# An antibody Fv against a Hyphomicrobiales helix-turn-helix protein

The target was a helix-turn-helix protein from Hyphomicrobiales, possibly one domain of a longer chain. Its site comprised one helix and the loops on either side.

Target sequence: MDIQQRVGQNIKSARTAAGLSQWQLVARIEALAEDTGVDQSYLSGLEAGRRNPTLQTLWLVAQALGVPLTQITDDGAIQAPG

Starting Fv: VH: QVQLQESGPGLVAPSQSLSITCTVSGFSLTRYYMNWVRQPPGKGLEWLGMITRKGDTDYNSALKSRLSISKDNSKSQVFLKMNSLHTDDTARYYCARIDGLVMAYWGQGTTLTVSS VL: DIVLTQSPASLSASVGETVTITCRASGNVYGHLAWYQQKQGKSPQLLVYSASKLYDGVPSRFSGSGSGTQYSLKINSLQPEDFGSYYCQHYHDPPFTFGGGTKLEIK

Predicted complex (target, then binder):
Amino acid sequence: MDIQQRVGQNIKSARTAAGLSQWQLVARIEALAEDTGVDQSYLSGLEAGRRNPTLQTLWLVAQALGVPLTQITDDGAIQAPG
Amino acid sequence: QVQLQESGPGLVAPSQSLSITCTVSGFSLTRYYMNWVRQPPGKGLEWLGMITRKGDTDYNSALKSRLSISKDNSKSQVFLKMNSLHTDDTARYYCARIDGLVMAYWGQGTTLTVSS
Amino acid sequence: DIVLTQSPASLSASVGETVTITCRASGNVYGHLAWYQQKQGKSPQLLVYSASKLYDGVPSRFSGSGSGTQYSLKINSLQPEDFGSYYCQHYHDPPFTFGGGTKLEIK
Repeated sequence: MDIQQRVGQNIKSARTAAGLSQWQLVARIEALAEDTGVDQSYLSGLEAGRRNPTLQTLWLVAQALGVPLTQITDDGAIQAPG
Repeated sequence: QVQLQESGPGLVAPSQSLSITCTVSGFSLTRYYMNWVRQPPGKGLEWLGMITRKGDTDYNSALKSRLSISKDNSKSQVFLKMNSLHTDDTARYYCARIDGLVMAYWGQGTTLTVSS
Repeated sequence: DIVLTQSPASLSASVGETVTITCRASGNVYGHLAWYQQKQGKSPQLLVYSASKLYDGVPSRFSGSGSGTQYSLKINSLQPEDFGSYYCQHYHDPPFTFGGGTKLEIK
């Protein structure tokens, strides 16, 4: 699974855990900033791993979901000390 | 001050097309989604569709093939077009501004009668 | 599409009574449910959003509750101005369908 697929899956998991549709998440992102470039079609592609988003876009997504950016960008490479 | 005003033809014959204009003031159509809702006489509310800030649309599934929503941001106008009218399309038609996907601001509505 | 079933379709009550209107969704709407009031000849007015949050200026005798597929609107101590029609609407995912409405009439 490449990084776009991993990030897309992380976004989808956080969104569904929050009980949000893609339309609900887009509405939250749009409330945070103007001219975000995120609409429902874009978010669908992002979650499917078909988009290479900017860091600013991922930051807005994390804010709208109420999760740390590290949860969105988690690629599974870093393990917590036991 | 947020205001919405619908205007339309009032009376049209069956099989013709409807065009209703929603003129808004007090906000920019680049910042808010807009809904169209109708209400047949003595009946309930029916969601028709919406248009996003960027102009993307989504429609009532049953009416999708006959509906078109568009807007002109510079004129502060949103348009509803419906083709192949039936007498069942007789209703009061409302536009509404969407805030967080709910409709806090509604126009007064305009009545369309479809009659031969 | 999510179908919203309101009950009752009509209700008669007296000033001062407490009434409850229900809205059942055919699938989970995750609390993305609004209630609107429509008085005769007027546009609908938002009462409640997010299932339980009162819109600004709405009297506190109105309250919304519910989750999942089951939602309700409660009106405590009915006033003369509360008679009219009430509609639920979900806004989780398009289409943003309405319930069939409940007409609240004076007894």

The binder's heavy and light chains are marked HC and LC, and every chain is numbered sequentially rather than by an antibody scheme. On the target, the site ran from the Gly19–Ser21 loop, along the helix bearing Trp23, Gln24, Ala27 and Glu30, to an acidic loop with Glu34, Asp35 and Asp39.

All structures and binding outcomes here were computed, and none was measured. Each candidate was made from, and compared with, the best design so far, called the parent.

## Around target Trp23

The first candidate carried LC Pro94→Phe in CDR-L3, where the proline packed against target Trp23. A large loss of binding was predicted. No reliable pose emerged, perhaps because phenylalanine was too bulky or the loop needed proline's rigidity.

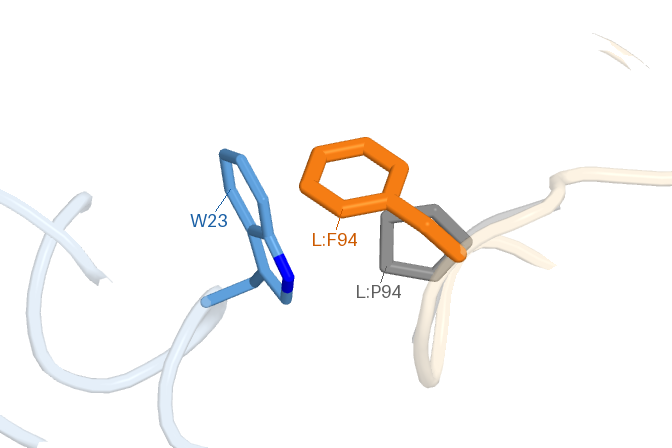
LC Pro94→Phe laid onto the parent's pose beside target Trp23, with the old side chain gray, the new one orange and target residues blue. Here and below, any dashes link polar atoms that lie close in one sampled model; the description keeps to bonds found in a majority of the models.

HC Thr52→Ala shortened a CDR-H2 residue that also lay against target Trp23. This was predicted to weaken binding, and the complex could not be modelled with confidence. Alanine probably offered the indole ring too little surface.

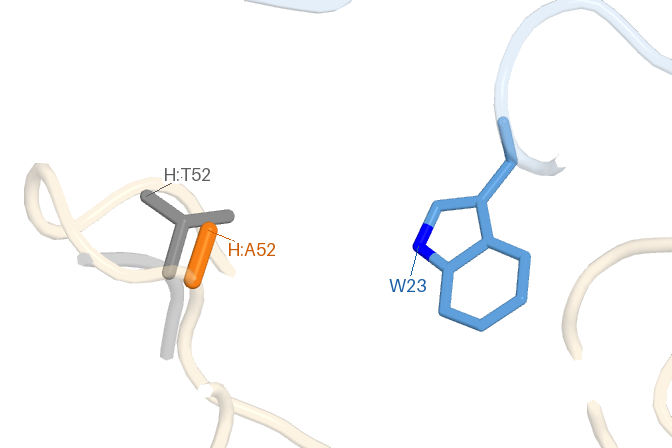
HC Thr52→Ala with target Trp23.

HC Thr52→Ile came paired with HC Asp58→Leu in the same loop. The threonine touched target Trp23, while the aspartate only grazed it. The pair was predicted to strengthen binding and was carried forward. Both new side chains packed on Trp23, and HC Ile52 also reached target Asp39. More nonpolar cover for the indole plausibly helped, though neither mutation could be credited alone.

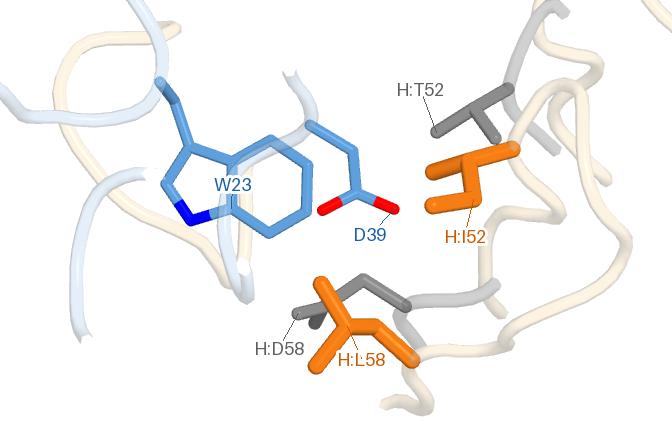
HC Thr52→Ile and HC Asp58→Leu with target Trp23 and Asp39.

## From the target's Gly19 loop to Glu30

One candidate combined HC Tyr33→Gln with LC Tyr30→Thr. The CDR-H1 tyrosine lay against target Trp23 and Glu30 and hydrogen-bonded to the latter, while the CDR-L1 tyrosine rested on target Gly19. The result was expected to be a much weaker binder. It had no dependable pose, and either missing ring could have been responsible.

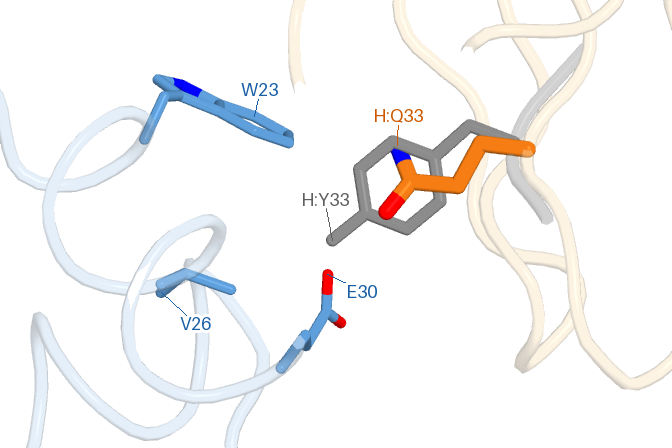
HC Tyr33→Gln laid onto the parent's pose, with target Trp23, Val26 and Glu30.

LC His32→Tyr was tried together with LC Pro94→Phe. The CDR-L1 histidine touched target Leu20 and Gln24, hydrogen-bonding to Gln24, and the proline met target Trp23. The predicted loss was large, and the pose was uncertain. Since Phe94 had done similar damage alone, this revealed little about Tyr32.

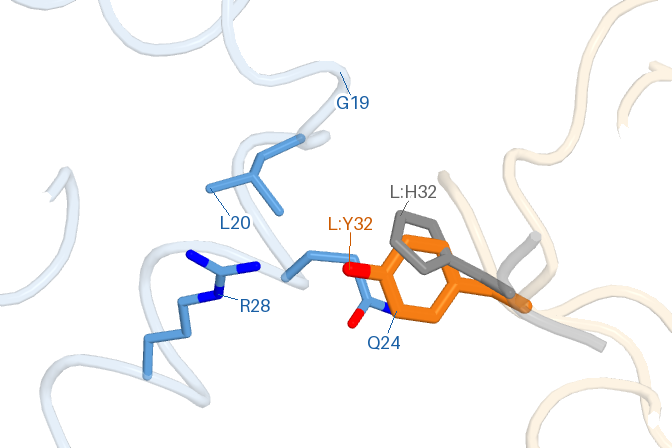
LC His32→Tyr with target Gly19, Leu20, Gln24 and Arg28.

LC His32→Leu and LC His92→Tyr replaced that histidine and another in CDR-L3, which packed on target Leu20 and Ser21 and made a backbone hydrogen bond to Ser21. Together they were predicted to weaken binding sharply, leaving no trustworthy pose. Leucine could not keep the side-chain hydrogen bond to target Gln24, and tyrosine may have crowded the loop, but the effects were not separated.

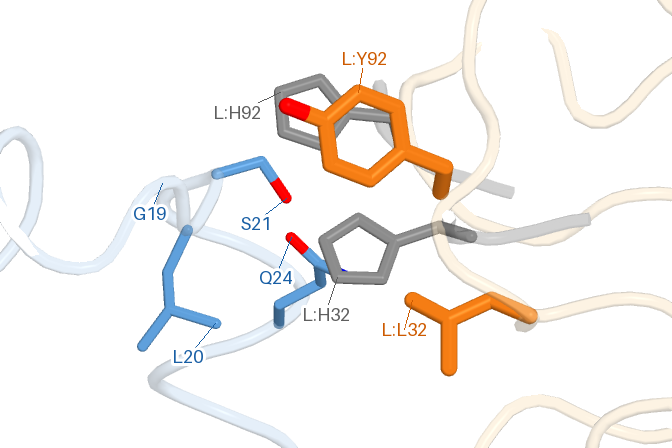
LC His92→Tyr and LC His32→Leu with target Gly19, Leu20, Ser21 and Gln24.

## CDR-H2 beside target Trp23

HC Leu58→Gln put a polar side chain where leucine contacted target Trp23. The candidate was expected to be a stronger binder and became the parent. Glutamine still packed on the indole, so the contacts did not explain the gain, although the position evidently did not require a strongly hydrophobic residue.

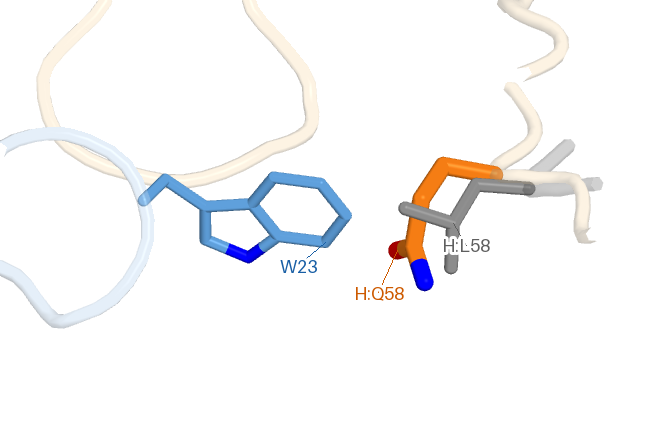
HC Leu58→Gln with target Trp23.

Next, HC Ile52→Ser replaced the isoleucine lying on target Trp23. Binding was predicted to weaken greatly, and no convincing pose was found. Taken with the alanine result, this suggested that the position needed the bulk of a branched side chain such as threonine or isoleucine.

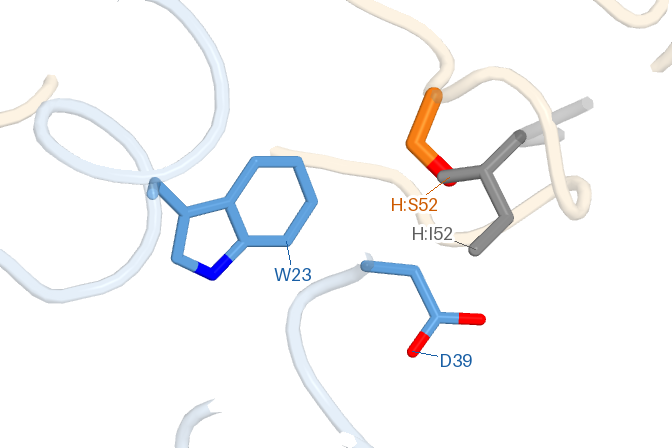
HC Ile52→Ser with target Trp23 and Asp39.

## CDR-L3 at the start of the helix

LC Tyr91→Asn changed a residue whose contact with target Gln24 was a backbone hydrogen bond. It brought a predicted gain and was kept. Asparagine preserved that bond and added another to Gln24, while LC His32 lost its own hydrogen bond there. Amides can both donate and accept hydrogen bonds, so asparagine may have been the better partner for this glutamine.

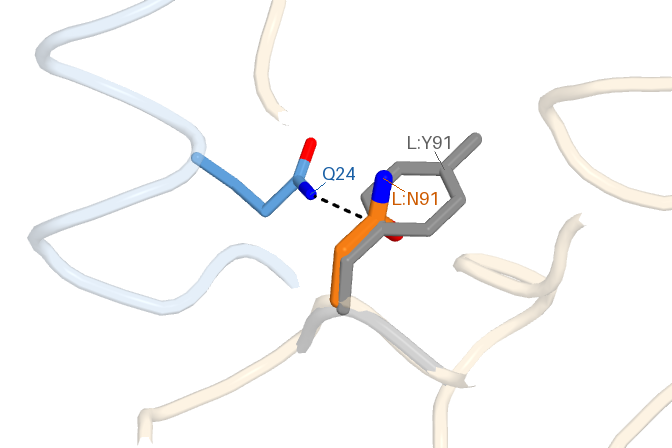
LC Tyr91→Asn with target Gln24.

LC Pro94→Ser placed a small polar residue where proline met target Trp23. A much weaker binder was expected. Serine made no stable target contact, and the pose shifted: LC Phe96 came onto Trp23, while HC Arg31 and HC Tyr33 stopped packing on target Glu34 and Glu30, respectively. With both larger and smaller replacements disfavored, proline's shape and stiffness seemed to help seat the Fv.

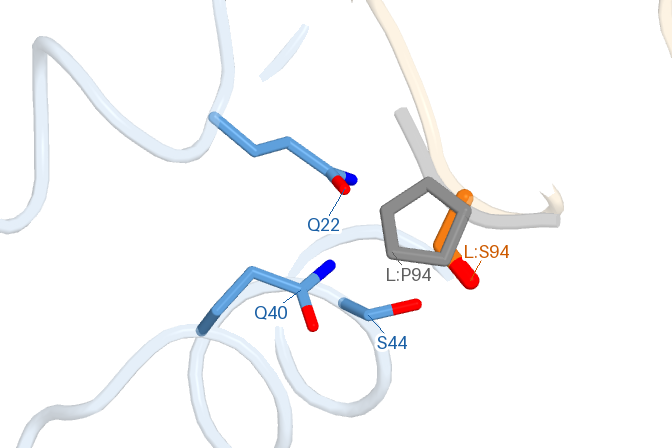
LC Pro94→Ser, with the old binder laid onto the new pose and target Gln22, Gln40 and Ser44 drawn.

## The target loops flanking the helix

HC Arg31→Lys exchanged one basic residue for another in CDR-H1. The arginine packed on target Glu34 and formed salt bridges with Glu34 and Asp35. Predicted binding was essentially unchanged, and arginine stayed. Lysine retained only the bridge to Glu34, suggesting that a positive charge there was sufficient.

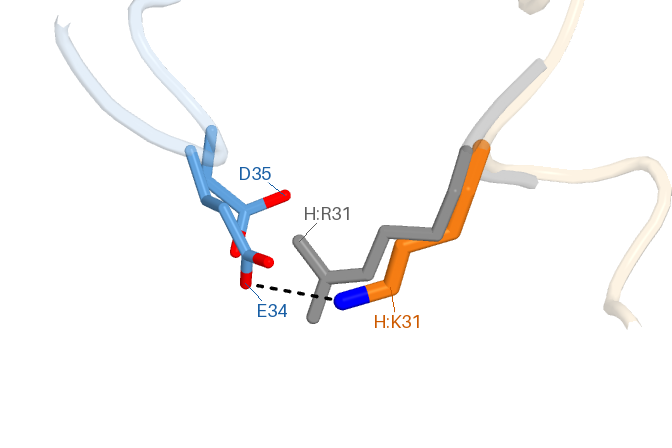
HC Arg31→Lys with target Glu34 and Asp35.

At the opposite edge, LC Tyr30→Leu altered the residue resting on target Gly19. The outcome was a predicted loss. Leucine still touched Gly19, and LC His32 gained hydrogen bonds to the Gly19 backbone and target Gln24, but LC His32 and His92 both stopped packing on target Leu20. A flat ring may have fitted better over glycine's exposed backbone and kept its neighbors in position.

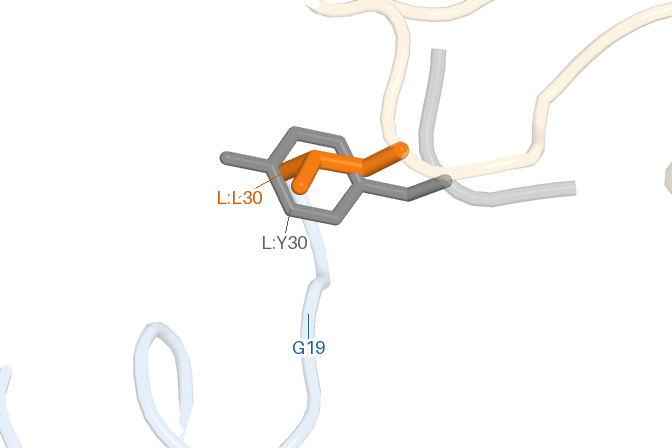
LC Tyr30→Leu with target Gly19.

## The heavy chain along the helix

HC Leu101→Trp enlarged the CDR-H3 residue that sat against target Trp23, Gln24 and Ala27. It was predicted to weaken binding severely. Tryptophan kept those contacts and added a hydrogen bond to the Trp23 backbone, but HC Ile52 lost touch with Trp23. The extra bulk probably disturbed the fit around the target's indole.

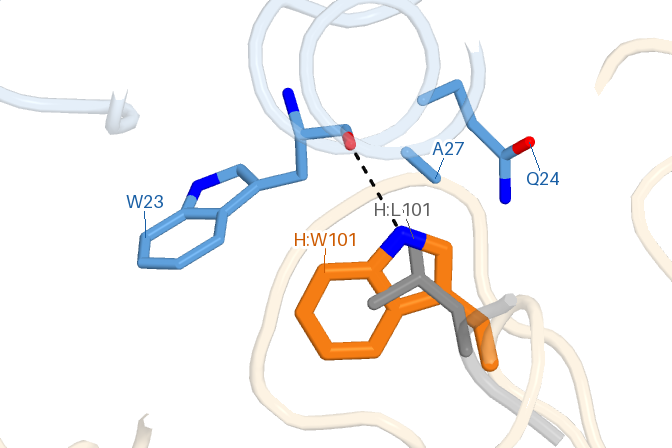
HC Leu101→Trp with target Trp23, Gln24 and Ala27.

HC Tyr33→Trp replaced the tyrosine that, in this parent, packed on target Glu30 and hydrogen-bonded to it. The predicted loss was large. Tryptophan held both interactions and reached target Trp23 and Val26, while LC His32 gained hydrogen bonds to target Gly19 and Gln24. However, HC Ile52 and Leu101 came off Trp23, and LC His32 came off target Leu20. The larger ring apparently displaced packing worth more than it added.

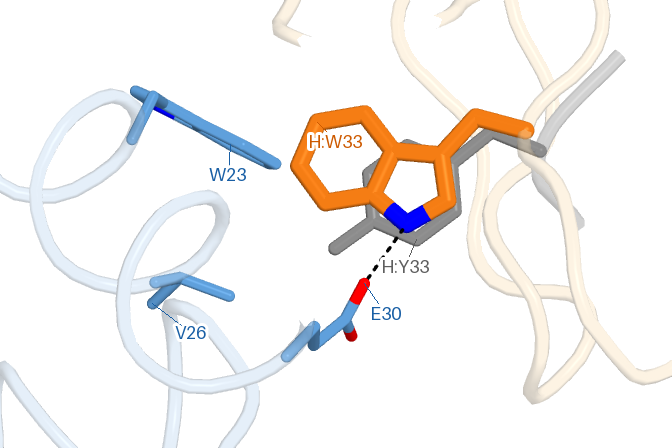
HC Tyr33→Trp with target Trp23, Val26 and Glu30.

HC Tyr33→Arg brought a positive charge to that same contact with target Glu30. This candidate was expected to be a weaker binder. A salt bridge replaced the tyrosine's hydrogen bond and packing, and HC Asp56 no longer sat close to the like-charged target Asp39. Those electrostatic changes seemingly did not make up for a well-fitted ring.

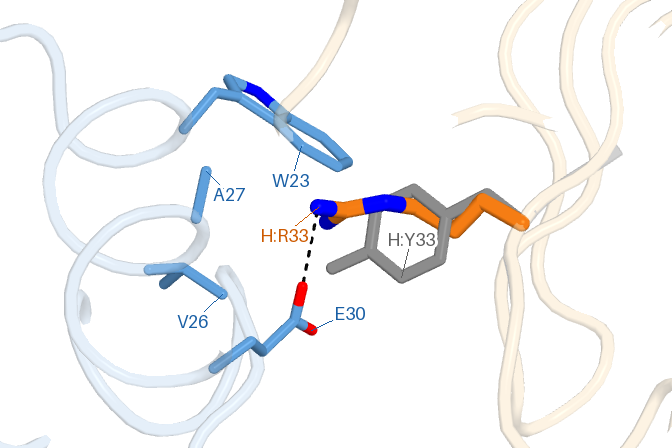
HC Tyr33→Arg with target Trp23, Val26, Ala27 and Glu30.

HC Gln58→Pro swapped the glutamine touching target Trp23 for a rigid residue. Predicted binding stayed about level, so glutamine was retained. Proline also packed on Trp23, consistent with a fairly tolerant position.

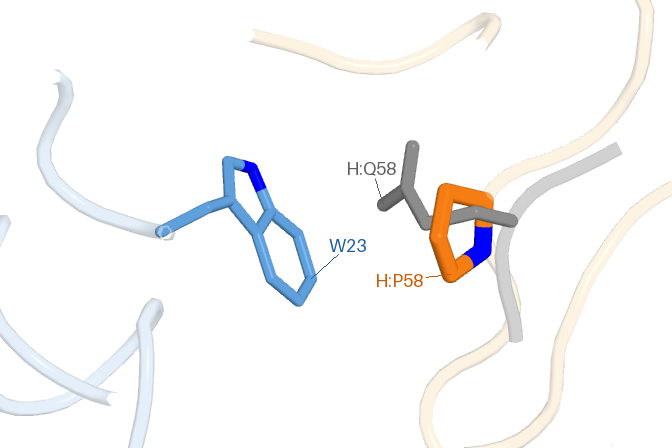
HC Gln58→Pro with target Trp23.

## The whole interface

The best design carried HC Thr52→Ile, HC Asp58→Gln and LC Tyr91→Asn. It had a confidently modelled interface and was expected to be a much stronger binder than the starting Fv.

Final Fv: VH: QVQLQESGPGLVAPSQSLSITCTVSGFSLTRYYMNWVRQPPGKGLEWLGMIIRKGDTQYNSALKSRLSISKDNSKSQVFLKMNSLHTDDTARYYCARIDGLVMAYWGQGTTLTVSS VL: DIVLTQSPASLSASVGETVTITCRASGNVYGHLAWYQQKQGKSPQLLVYSASKLYDGVPSRFSGSGSGTQYSLKINSLQPEDFGSYYCQHNHDPPFTFGGGTKLEIK

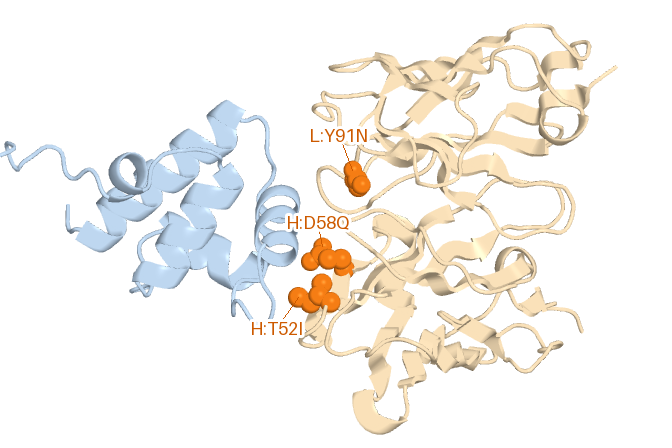
The final complex, with the target pale blue, the binder pale orange and side chains that differ from the start as orange spheres.

The predictions favored a close fit around target Trp23, supplied by HC Met50, Ile52, Gln58 and Leu101 and LC Pro94. They preferred a branched side chain at HC 52, leucine over tryptophan at HC 101, and proline at LC 94. HC 58 did equally well with glutamine or proline, and less well with leucine.

Among the polar contacts, they favored asparagine at LC 91 for target Gln24, and tyrosine at HC 33 for target Glu30, which also formed a salt bridge with HC Arg53. Either arginine or lysine at HC 31 suited target Glu34. HC Lys54 paired with target Asp39, while the like-charged HC Asp56 nearby was never mutated. At the target's Gly19–Ser21 loop, tyrosine was preferred at LC 30; LC His32 and His92 also packed there but were never changed singly.

The changes to avoid, by these predictions, were shrinking HC 52, replacing LC Pro94 or either contacting tyrosine, and introducing tryptophan at HC 33 or 101. Added contacts did not pay when they came at the cost of existing packing on target Trp23 or Leu20.